Target, a cupin domain-containing protein from an unclassified Bradyrhizobium: MNLDRSVSLLSRAPVIRTDDPEAMEHALRTVYGATGFAVTKADGFQGVGNYLQLTNIGLGFCAYGGARAVVKFPESDFARLQIGLKGSALTVLNRTAIAITERQSCIVAPGEPNRIVFEPGYEQLILRISARALEQTLTT

Starting binder, a 116-residue nanobody: EVQLVESGGGLVQAGGSLGLSCSASGLTFILALMGWYRQAPGKQREFVARIYFGGTTEYADTVKGRFTISRDNAKNTVYLQMNSLKPEDTAVYYCSSEDPYEEDYWGQGTLVTVSS

A model of the two together, with the target as the first chain:
């Protein structure tokens, strides 16, 4: 998806559209549960966040335009499936770094903190899957 | 131990071209953010170019259209092709990297002198 001229995924469930990194950080903390956010060097910061909560699954879209950003998440009782829609990112777990691309997704288990490094132009879909939903799936 | 070794610096006339390279070791190169900075005598180090692990590039306004950064992941090497050089481009050029754990590394630098 081209952030300059295109519709973001989950666009009917908007949370924020802003060119202000501080406003984006607030939304990331309050809606997405982030514990940290930093925009490093990049022209063209354009924050887009969409989020839809279903019963046991949360669906989130995030993009930052031409900016490089780092987002930190705490340990939680959700699994997080990270799907790269465009561009590239890194998920850092303790001392392991995993590339996320259009061809490579990553799942972070419940109880693990992580950090995501968004390269310019990266767009992500996150599925937050409750431990309850995981137990029901695995036992049936 | 991370090591970044620049090469290719030298003396060149204004309007000329020069290619720099930086060999990297001791890091996971394919995942690294690689870049070039420069420092002229008596001035602060300034950003020149960077290339992200996914291939996106960024340039300082003063070098856009004249400089090109590229990487060869098979050789763990990042390059800076400098064209249409100006005396103002005279500086020590430093290779830089940021690994996935947010540690910054620097090379020793290579001198580029552009004569008028």
């Amino acid at each position: 998806m081209n952030l300059d001229r295109s519709v973001s995924l989950l666009s009917r469930a908007p949370v924020i559209r802003t060119d202000d990194p501080e406003a984006m950080e607030h939304a990331l903390r309050t809606v997405y549960g982030a514990t940290g956010f930093a925009v490093t060097k990049a022209d063209g910061f354009q924050g887009v966040g969409n989020y839809l909560q279903l019963t046991n699954i949360g669906l989130g879209f995030c993009a930052y335009g031409g900016a490089r950003a780092v987002v930190k998440f705490p340990e939680s009782d959700f699994a997080r499936l990270q799907i790269g829609l465009k561009g590239s990112a890194l998920t850092v777990l303790n001392r392991t770094a995993i590339a996320i691309t259009e061809r490579q997704s990553c799942i972070v288990a419940p109880g693990e903190p992580n950090r995501i490094v968004f390269e310019p132009g990266y767009e992500q879909l996150i599925l937050r899957i409750s431990a309850r939903a995981l137990e029901q799936t695995l036992t049936t | 131990e991370v090591q970044l070794v620049e090469s290719g610096g030298g003396l060149v006339q204004a309007g000329g071209s020069l290619g720099l390279s930086c060999s990297a070791s001791g890091l996971t190169f394919i995942l690294a953010l690689m870049g070039w900075y420069r420092q002229a005598p008596g001035k602060q180090r300034e950003f020149v170019a960077r290339i992200y692990f996914g291939g996106t590039t960024e340039y300082a306004d003063t070098v856009k259209g004249r400089f090109t950064i590229s990487r060869d992941n098979a050789k763990n090497t990042v390059y800076l092709q400098m064209n249409s050089l100006k005396p103002e481009d005279t500086a020590v050029y430093y290779c830089s990297s940021e690994d996935p754990y947010e540690e910054d590394y620097w090379g020793q630098g290579t001198l580029v002198t552009v004569s008028s």

The site spans several target strands and adjoining loops, where a nonpolar patch (A89, L90, V92, A97, A99) lies alongside charged side chains (K41, R68, R95, R115, E119). At the start, binder residues L31, F53, P100 and Y101 cover the patch, while binder E98 and E102 form salt bridges with target R68 and R115, respectively. Numbering is sequential along each chain and follows no antibody scheme, and all mutations are in the binder. Every statement about binding rests on a predicted score for a computed structure, and nothing is measured.

The first mutant combines E58->D in CDR2 with Y101->F in CDR3 and comes out ahead of the starting design in the prediction. E58 only grazes target K41, A42, G66 and P120, whereas the shorter aspartate settles against K41 in a salt bridge. Removing the hydroxyl at position 101 costs a hydrogen bond to the backbone of target R95, but the ring stays on V92 and R95 and adds T96. Either the charge pair or the broader ring contact could supply the gain. Both mutations enter the running best.

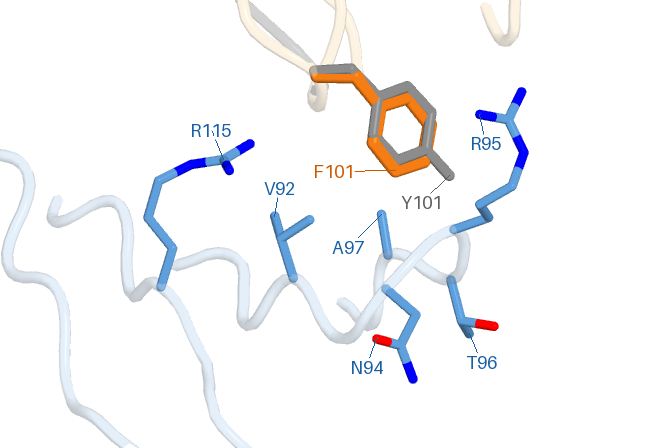
Y101->F among target V92, R95, T96 and A97, with the old side chain gray, the new one orange and target residues blue. Throughout, dashed lines are the polar contacts of just the one model drawn; only those that persist from model to model count as bonds in the text.

Y52->R, in CDR2, is predicted to be severely damaging. The tyrosine lies against target R68, E119 and P120, and with arginine in its place the binder cannot be positioned reliably. Although arginine could in principle pair with E119, it removes an aromatic surface and brings positive charge toward R68, either of which may explain the loss. Y52 stays.

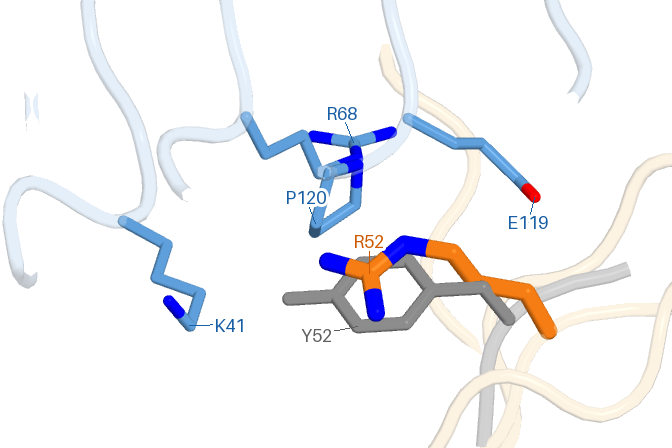
Y52->R, overlaid on the earlier design's pose, with target K41, R68, E119 and P120.

For I30->S in CDR1, the predicted effect is positive. Neither isoleucine nor serine makes a lasting contact with the target, so the interface does not explain the result. A small polar residue may simply suit this part of the loop better. The serine is carried forward.

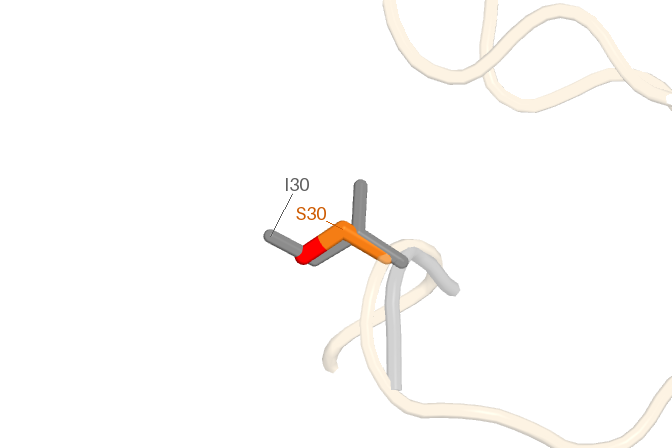
I30->S, with no target residue near enough to be drawn.

Pairing L33->Y in CDR1 with F53->V in CDR2 gives a mutant that is inferior by the score. L33 only brushes target R68, while tyrosine rests against R68, L90, V117 and E119. Valine keeps the backbone hydrogen bond to target E119, but of the surface that F53 covers (S88, A89, L90, A99 and E119) it packs against L90 alone. Binder L31 also loses target L90 and picks up A99, and binder R50 comes close to the like charge of target R68. The lost ring and this repulsion plausibly outweigh the new tyrosine contacts. Neither mutation is kept.

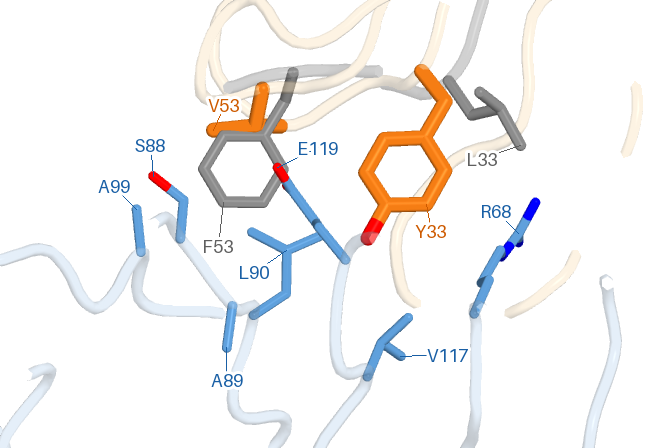
L33->Y and F53->V beside target R68, S88, A89, L90, A99, V117 and E119.

With F53->Y and E102->Y, the binder is far less likely to bind, by the model, and the running best is unchanged. No dependable pose emerges, so only the old contacts offer clues. One mutation adds a hydroxyl to a ring seated on the largely nonpolar surface around target L90, and the other removes the CDR3 salt bridge to target R115. Their effects cannot be separated.

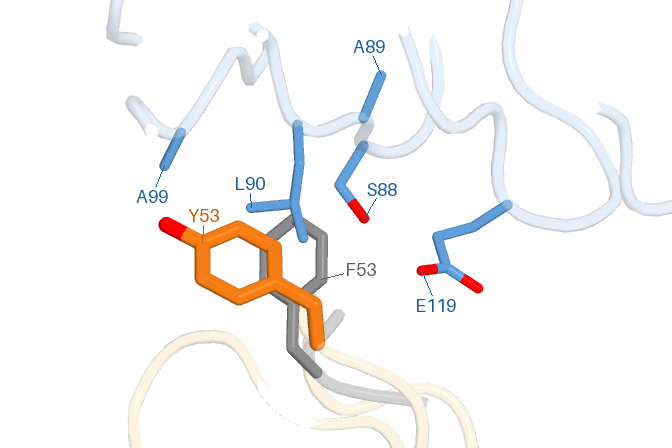
F53->Y with target S88, A89, L90, A99 and E119.

A32->S is predicted to be advantageous and joins the running best. Like position 30, this CDR1 position has no persistent contact with the target before or after mutation. The added hydroxyl might influence the loop that presents binder L31, but the contacts give no explanation.

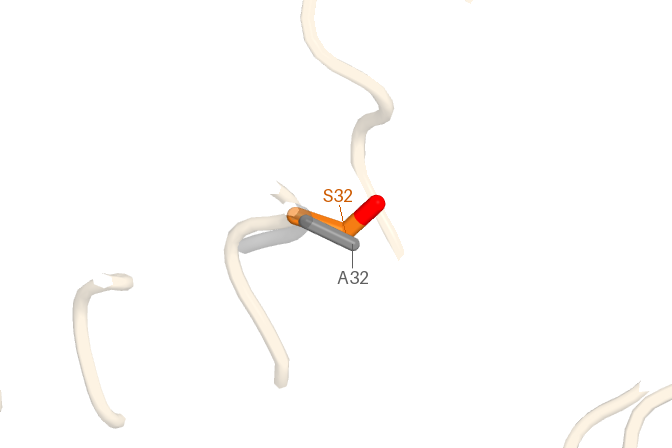
A32->S, with no target residue within drawing range.

The CDR3 double mutant F101->L, E102->D falls far behind in the prediction. Where phenylalanine spans target V92, R95 and T96, leucine reaches only R95. Aspartate has the charge of glutamate but is one methylene shorter, and it loses both the packing and the salt bridge with target R115. These conservative changes thus loosen neighboring attachments at once, which probably accounts for the size of the drop. Both are discarded.

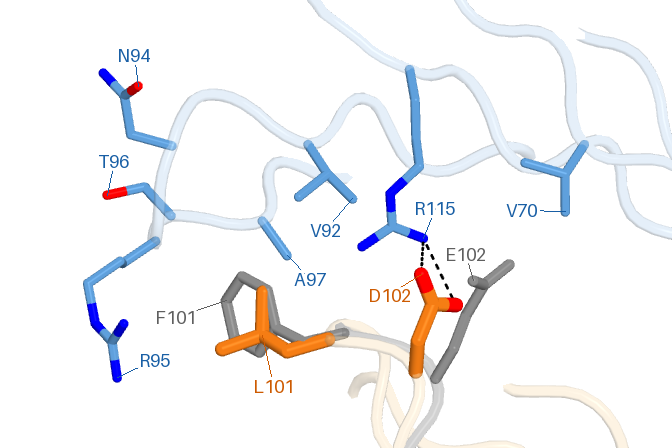
F101->L and E102->D facing target V92, R95, T96 and R115.

The predicted effect of G54->K, in CDR2, is strongly negative. Glycine hydrogen-bonds to target E119 through its backbone, and the lysine mutant has no trustworthy placement on the target. A nearby carboxylate might seem to invite a positive charge, but the close backbone approach may leave no room for a side chain, or may need a conformation that favors glycine.

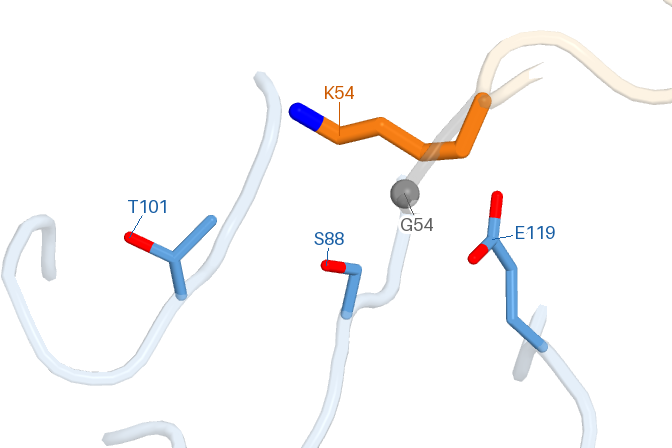
G54->K near target S88, T101 and E119.

G54->R, made on the same running best, is also far inferior by the score. Again the model yields no reliable complex. Arginine offers more hydrogen-bond donors than lysine, yet does not make up for replacing the glycine next to target E119. G54 is retained, although these two long, basic replacements cannot distinguish the effects of bulk, charge and backbone shape.

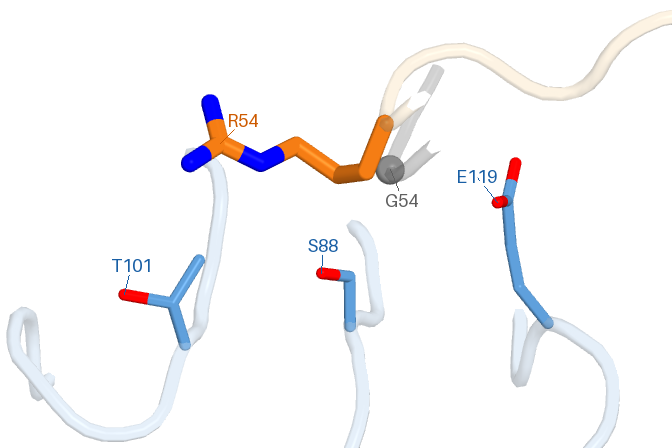
G54->R near target S88, T101 and E119.

Combining F53->Y with G55->R is predicted to be highly damaging, and neither is adopted. In the running best, F53 covers the target from S88 to L90 and G55 lightly touches E119, while the mutant's pose is uncertain. Tyrosine at 53 has now appeared in two large losses, which suggests a poorly accommodated hydroxyl, but each time it has a partner. Here arginine could equally disturb the glycine-rich CDR2 turn.

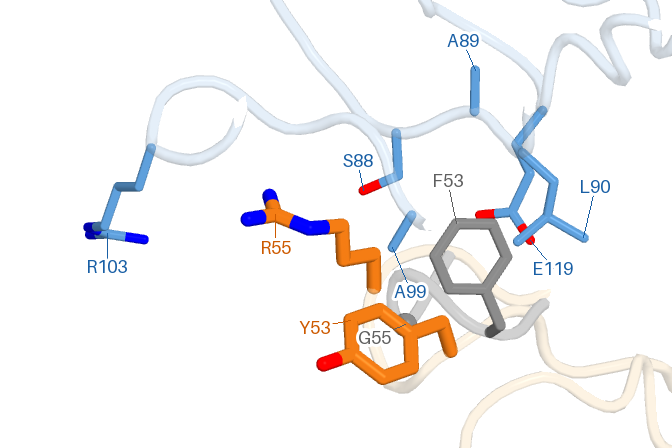
F53->Y and G55->R, overlaid on the earlier design's pose, with target S88, A89, L90, A99, R103 and E119.

F101->Q is predicted to be tolerated, leaving the mutant about level with the running best. The ring's packing against target V92, R95 and T96 gives way to a hydrogen bond with the backbone of N94. Contacts around target K41 also rearrange: binder D58 no longer lies against it, binder R50 does, and binder E98 gains a salt bridge to it. An aromatic residue at 101 therefore appears dispensable when other contacts compensate. With no clear gain, the running best keeps F101.

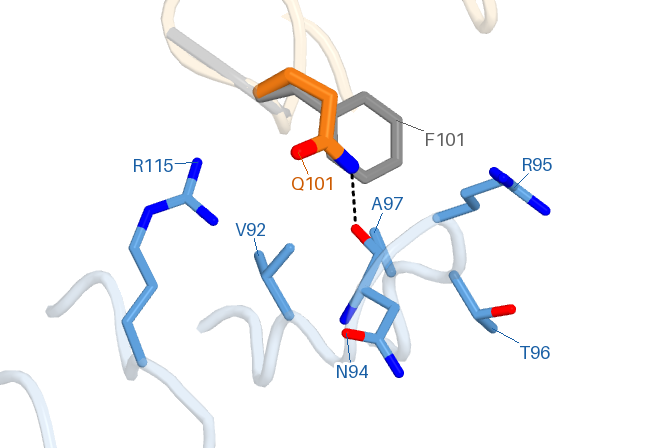
F101->Q among target V92, N94, R95 and T96.

The CDR1 pair L31->I and L33->F makes the nanobody much less likely to bind, by the model. Beforehand, L31 sits on target L90 and A97, and L33 just reaches R68. The mutant cannot be placed with confidence, so its contacts are unknown. Branching closer to the backbone at 31 could spoil the fit, or a ring at 33 could crowd its neighbors, as the earlier tyrosine may have done. Both leucines remain.

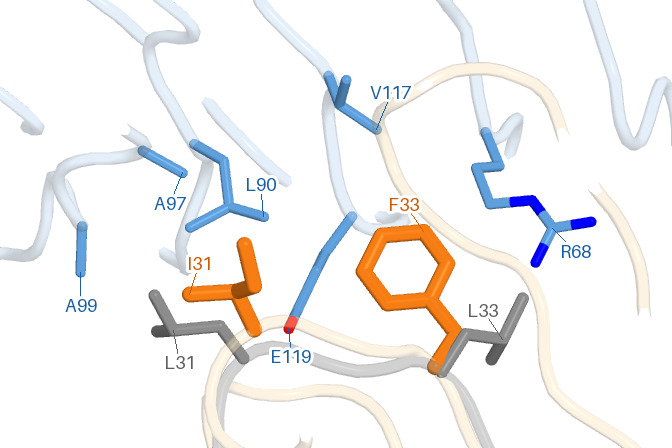
L31->I and L33->F with target R68, L90, A97, A99, V117 and E119.

T56->G in CDR2, together with E102->Q in CDR3, is superior by the score. Glycine gives up a marginal contact with target P120. Glutamine, which has the length of glutamate without its charge, replaces the packing and salt bridge at target R115 with a hydrogen bond. Binder P100 meanwhile loses its contact with target L90 and its backbone hydrogen bond to R115. These changes are mostly losses and do not explain the gain, but they indicate that position 102 need not be charged. This mutant becomes the running best.

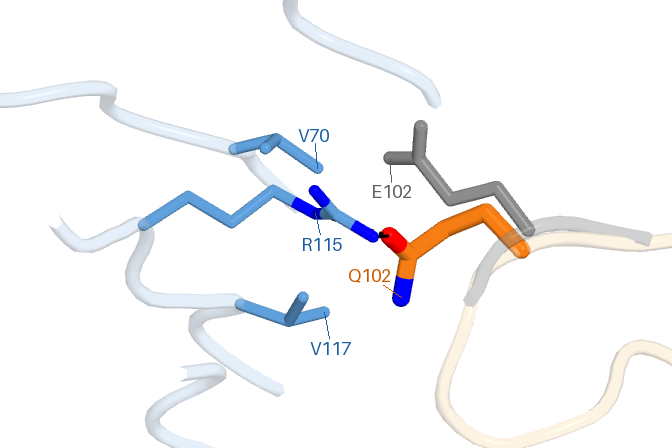
E102->Q beside target V70, R115 and V117.

A mutant carrying L31->F and R50->W comes out far behind in the prediction. Phenylalanine keeps target L90 and A97 and adds A99, and tryptophan in CDR2 lies against target K41, which arginine scarcely reached. In CDR3, however, binder F101 loses a contact with target A97 and binder Q102 loses its hydrogen bond to R115. The larger rings may gain their local contacts by displacing that loop. They are not carried forward.

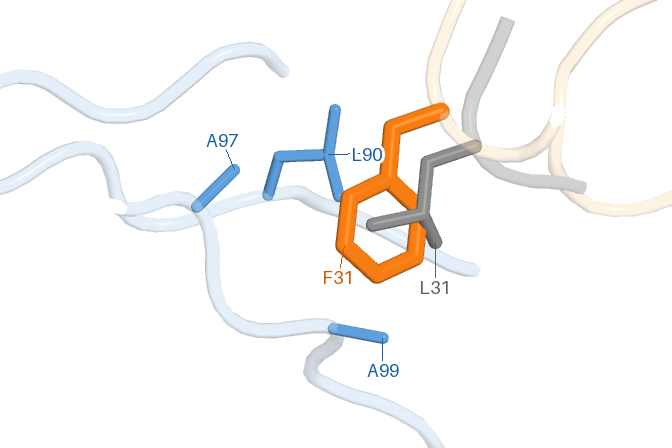
L31->F against target L90, A97 and A99.

P100->T, in CDR3, has a negative predicted effect. Threonine touches both target L90 and A97, where proline touches only A97, but binder L31 and F101 both lose their hold on A97. Proline's constrained backbone probably helps to arrange the surrounding side chains, and it is kept.

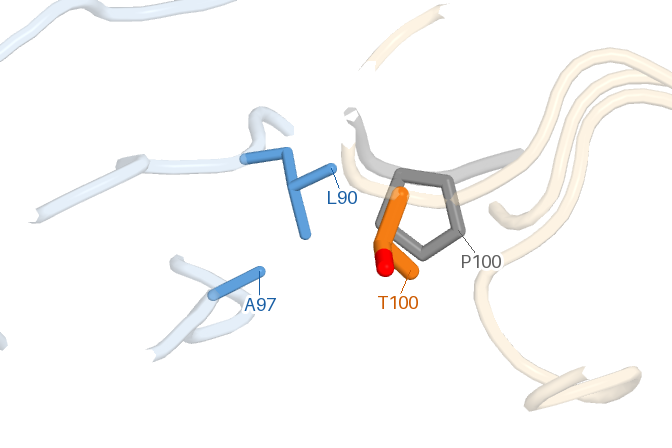
P100->T next to target L90 and A97.

The best design overall carries I30->S, A32->S, T56->G, E58->D, Y101->F and E102->Q. It comes out far ahead of the start in the prediction, with moderate confidence in its modelled interface.

Its sequence is: EVQLVESGGGLVQAGGSLGLSCSASGLTFSLSLMGWYRQAPGKQREFVARIYFGGGTDYADTVKGRFTISRDNAKNTVYLQMNSLKPEDTAVYYCSSEDPFQEDYWGQGTLVTVSS

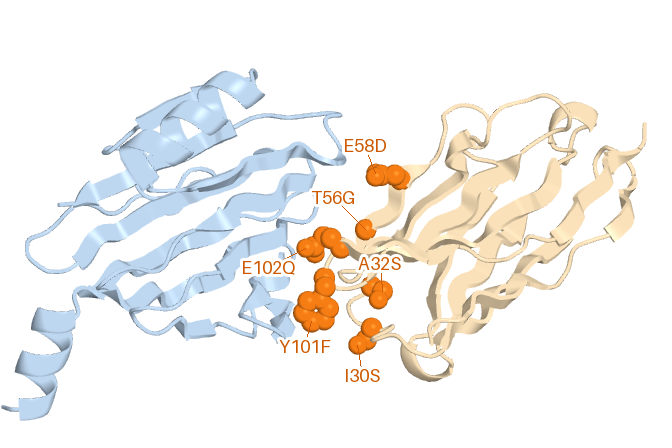
The whole final complex, with the target pale blue, the binder pale orange and side chains that differ from the start as orange spheres.

The predictions favor a binder whose CDR2 presents Y52 to target R68, E119 and P120, lays F53 over the surface around target L90, and keeps glycine at 54, with the backbone of both 53 and 54 hydrogen-bonded to target E119. Binder L31 and P100 complete the nonpolar contact around target A97. At binder position 101, phenylalanine packing around target V92 and R95 and glutamine bonding to the nearby backbone fare about equally. The target's basic residues are best met by acidic or polar partners of suitable reach: binder D58 for K41, E98 for R68, and Q102 or E102 for R115. Away from direct contact, serine is favored at binder positions 30 and 32.

The clearest things to avoid, by the model, are arginine at binder position 52, long basic residues at 54 and threonine in place of P100. Tyrosine or valine at 53, rings at 31, 33 or 50, and a shortened side chain at 102 are also disfavored, though only on the evidence of double mutants. Extra contact at one position is not favored when it comes at the cost of established contacts elsewhere.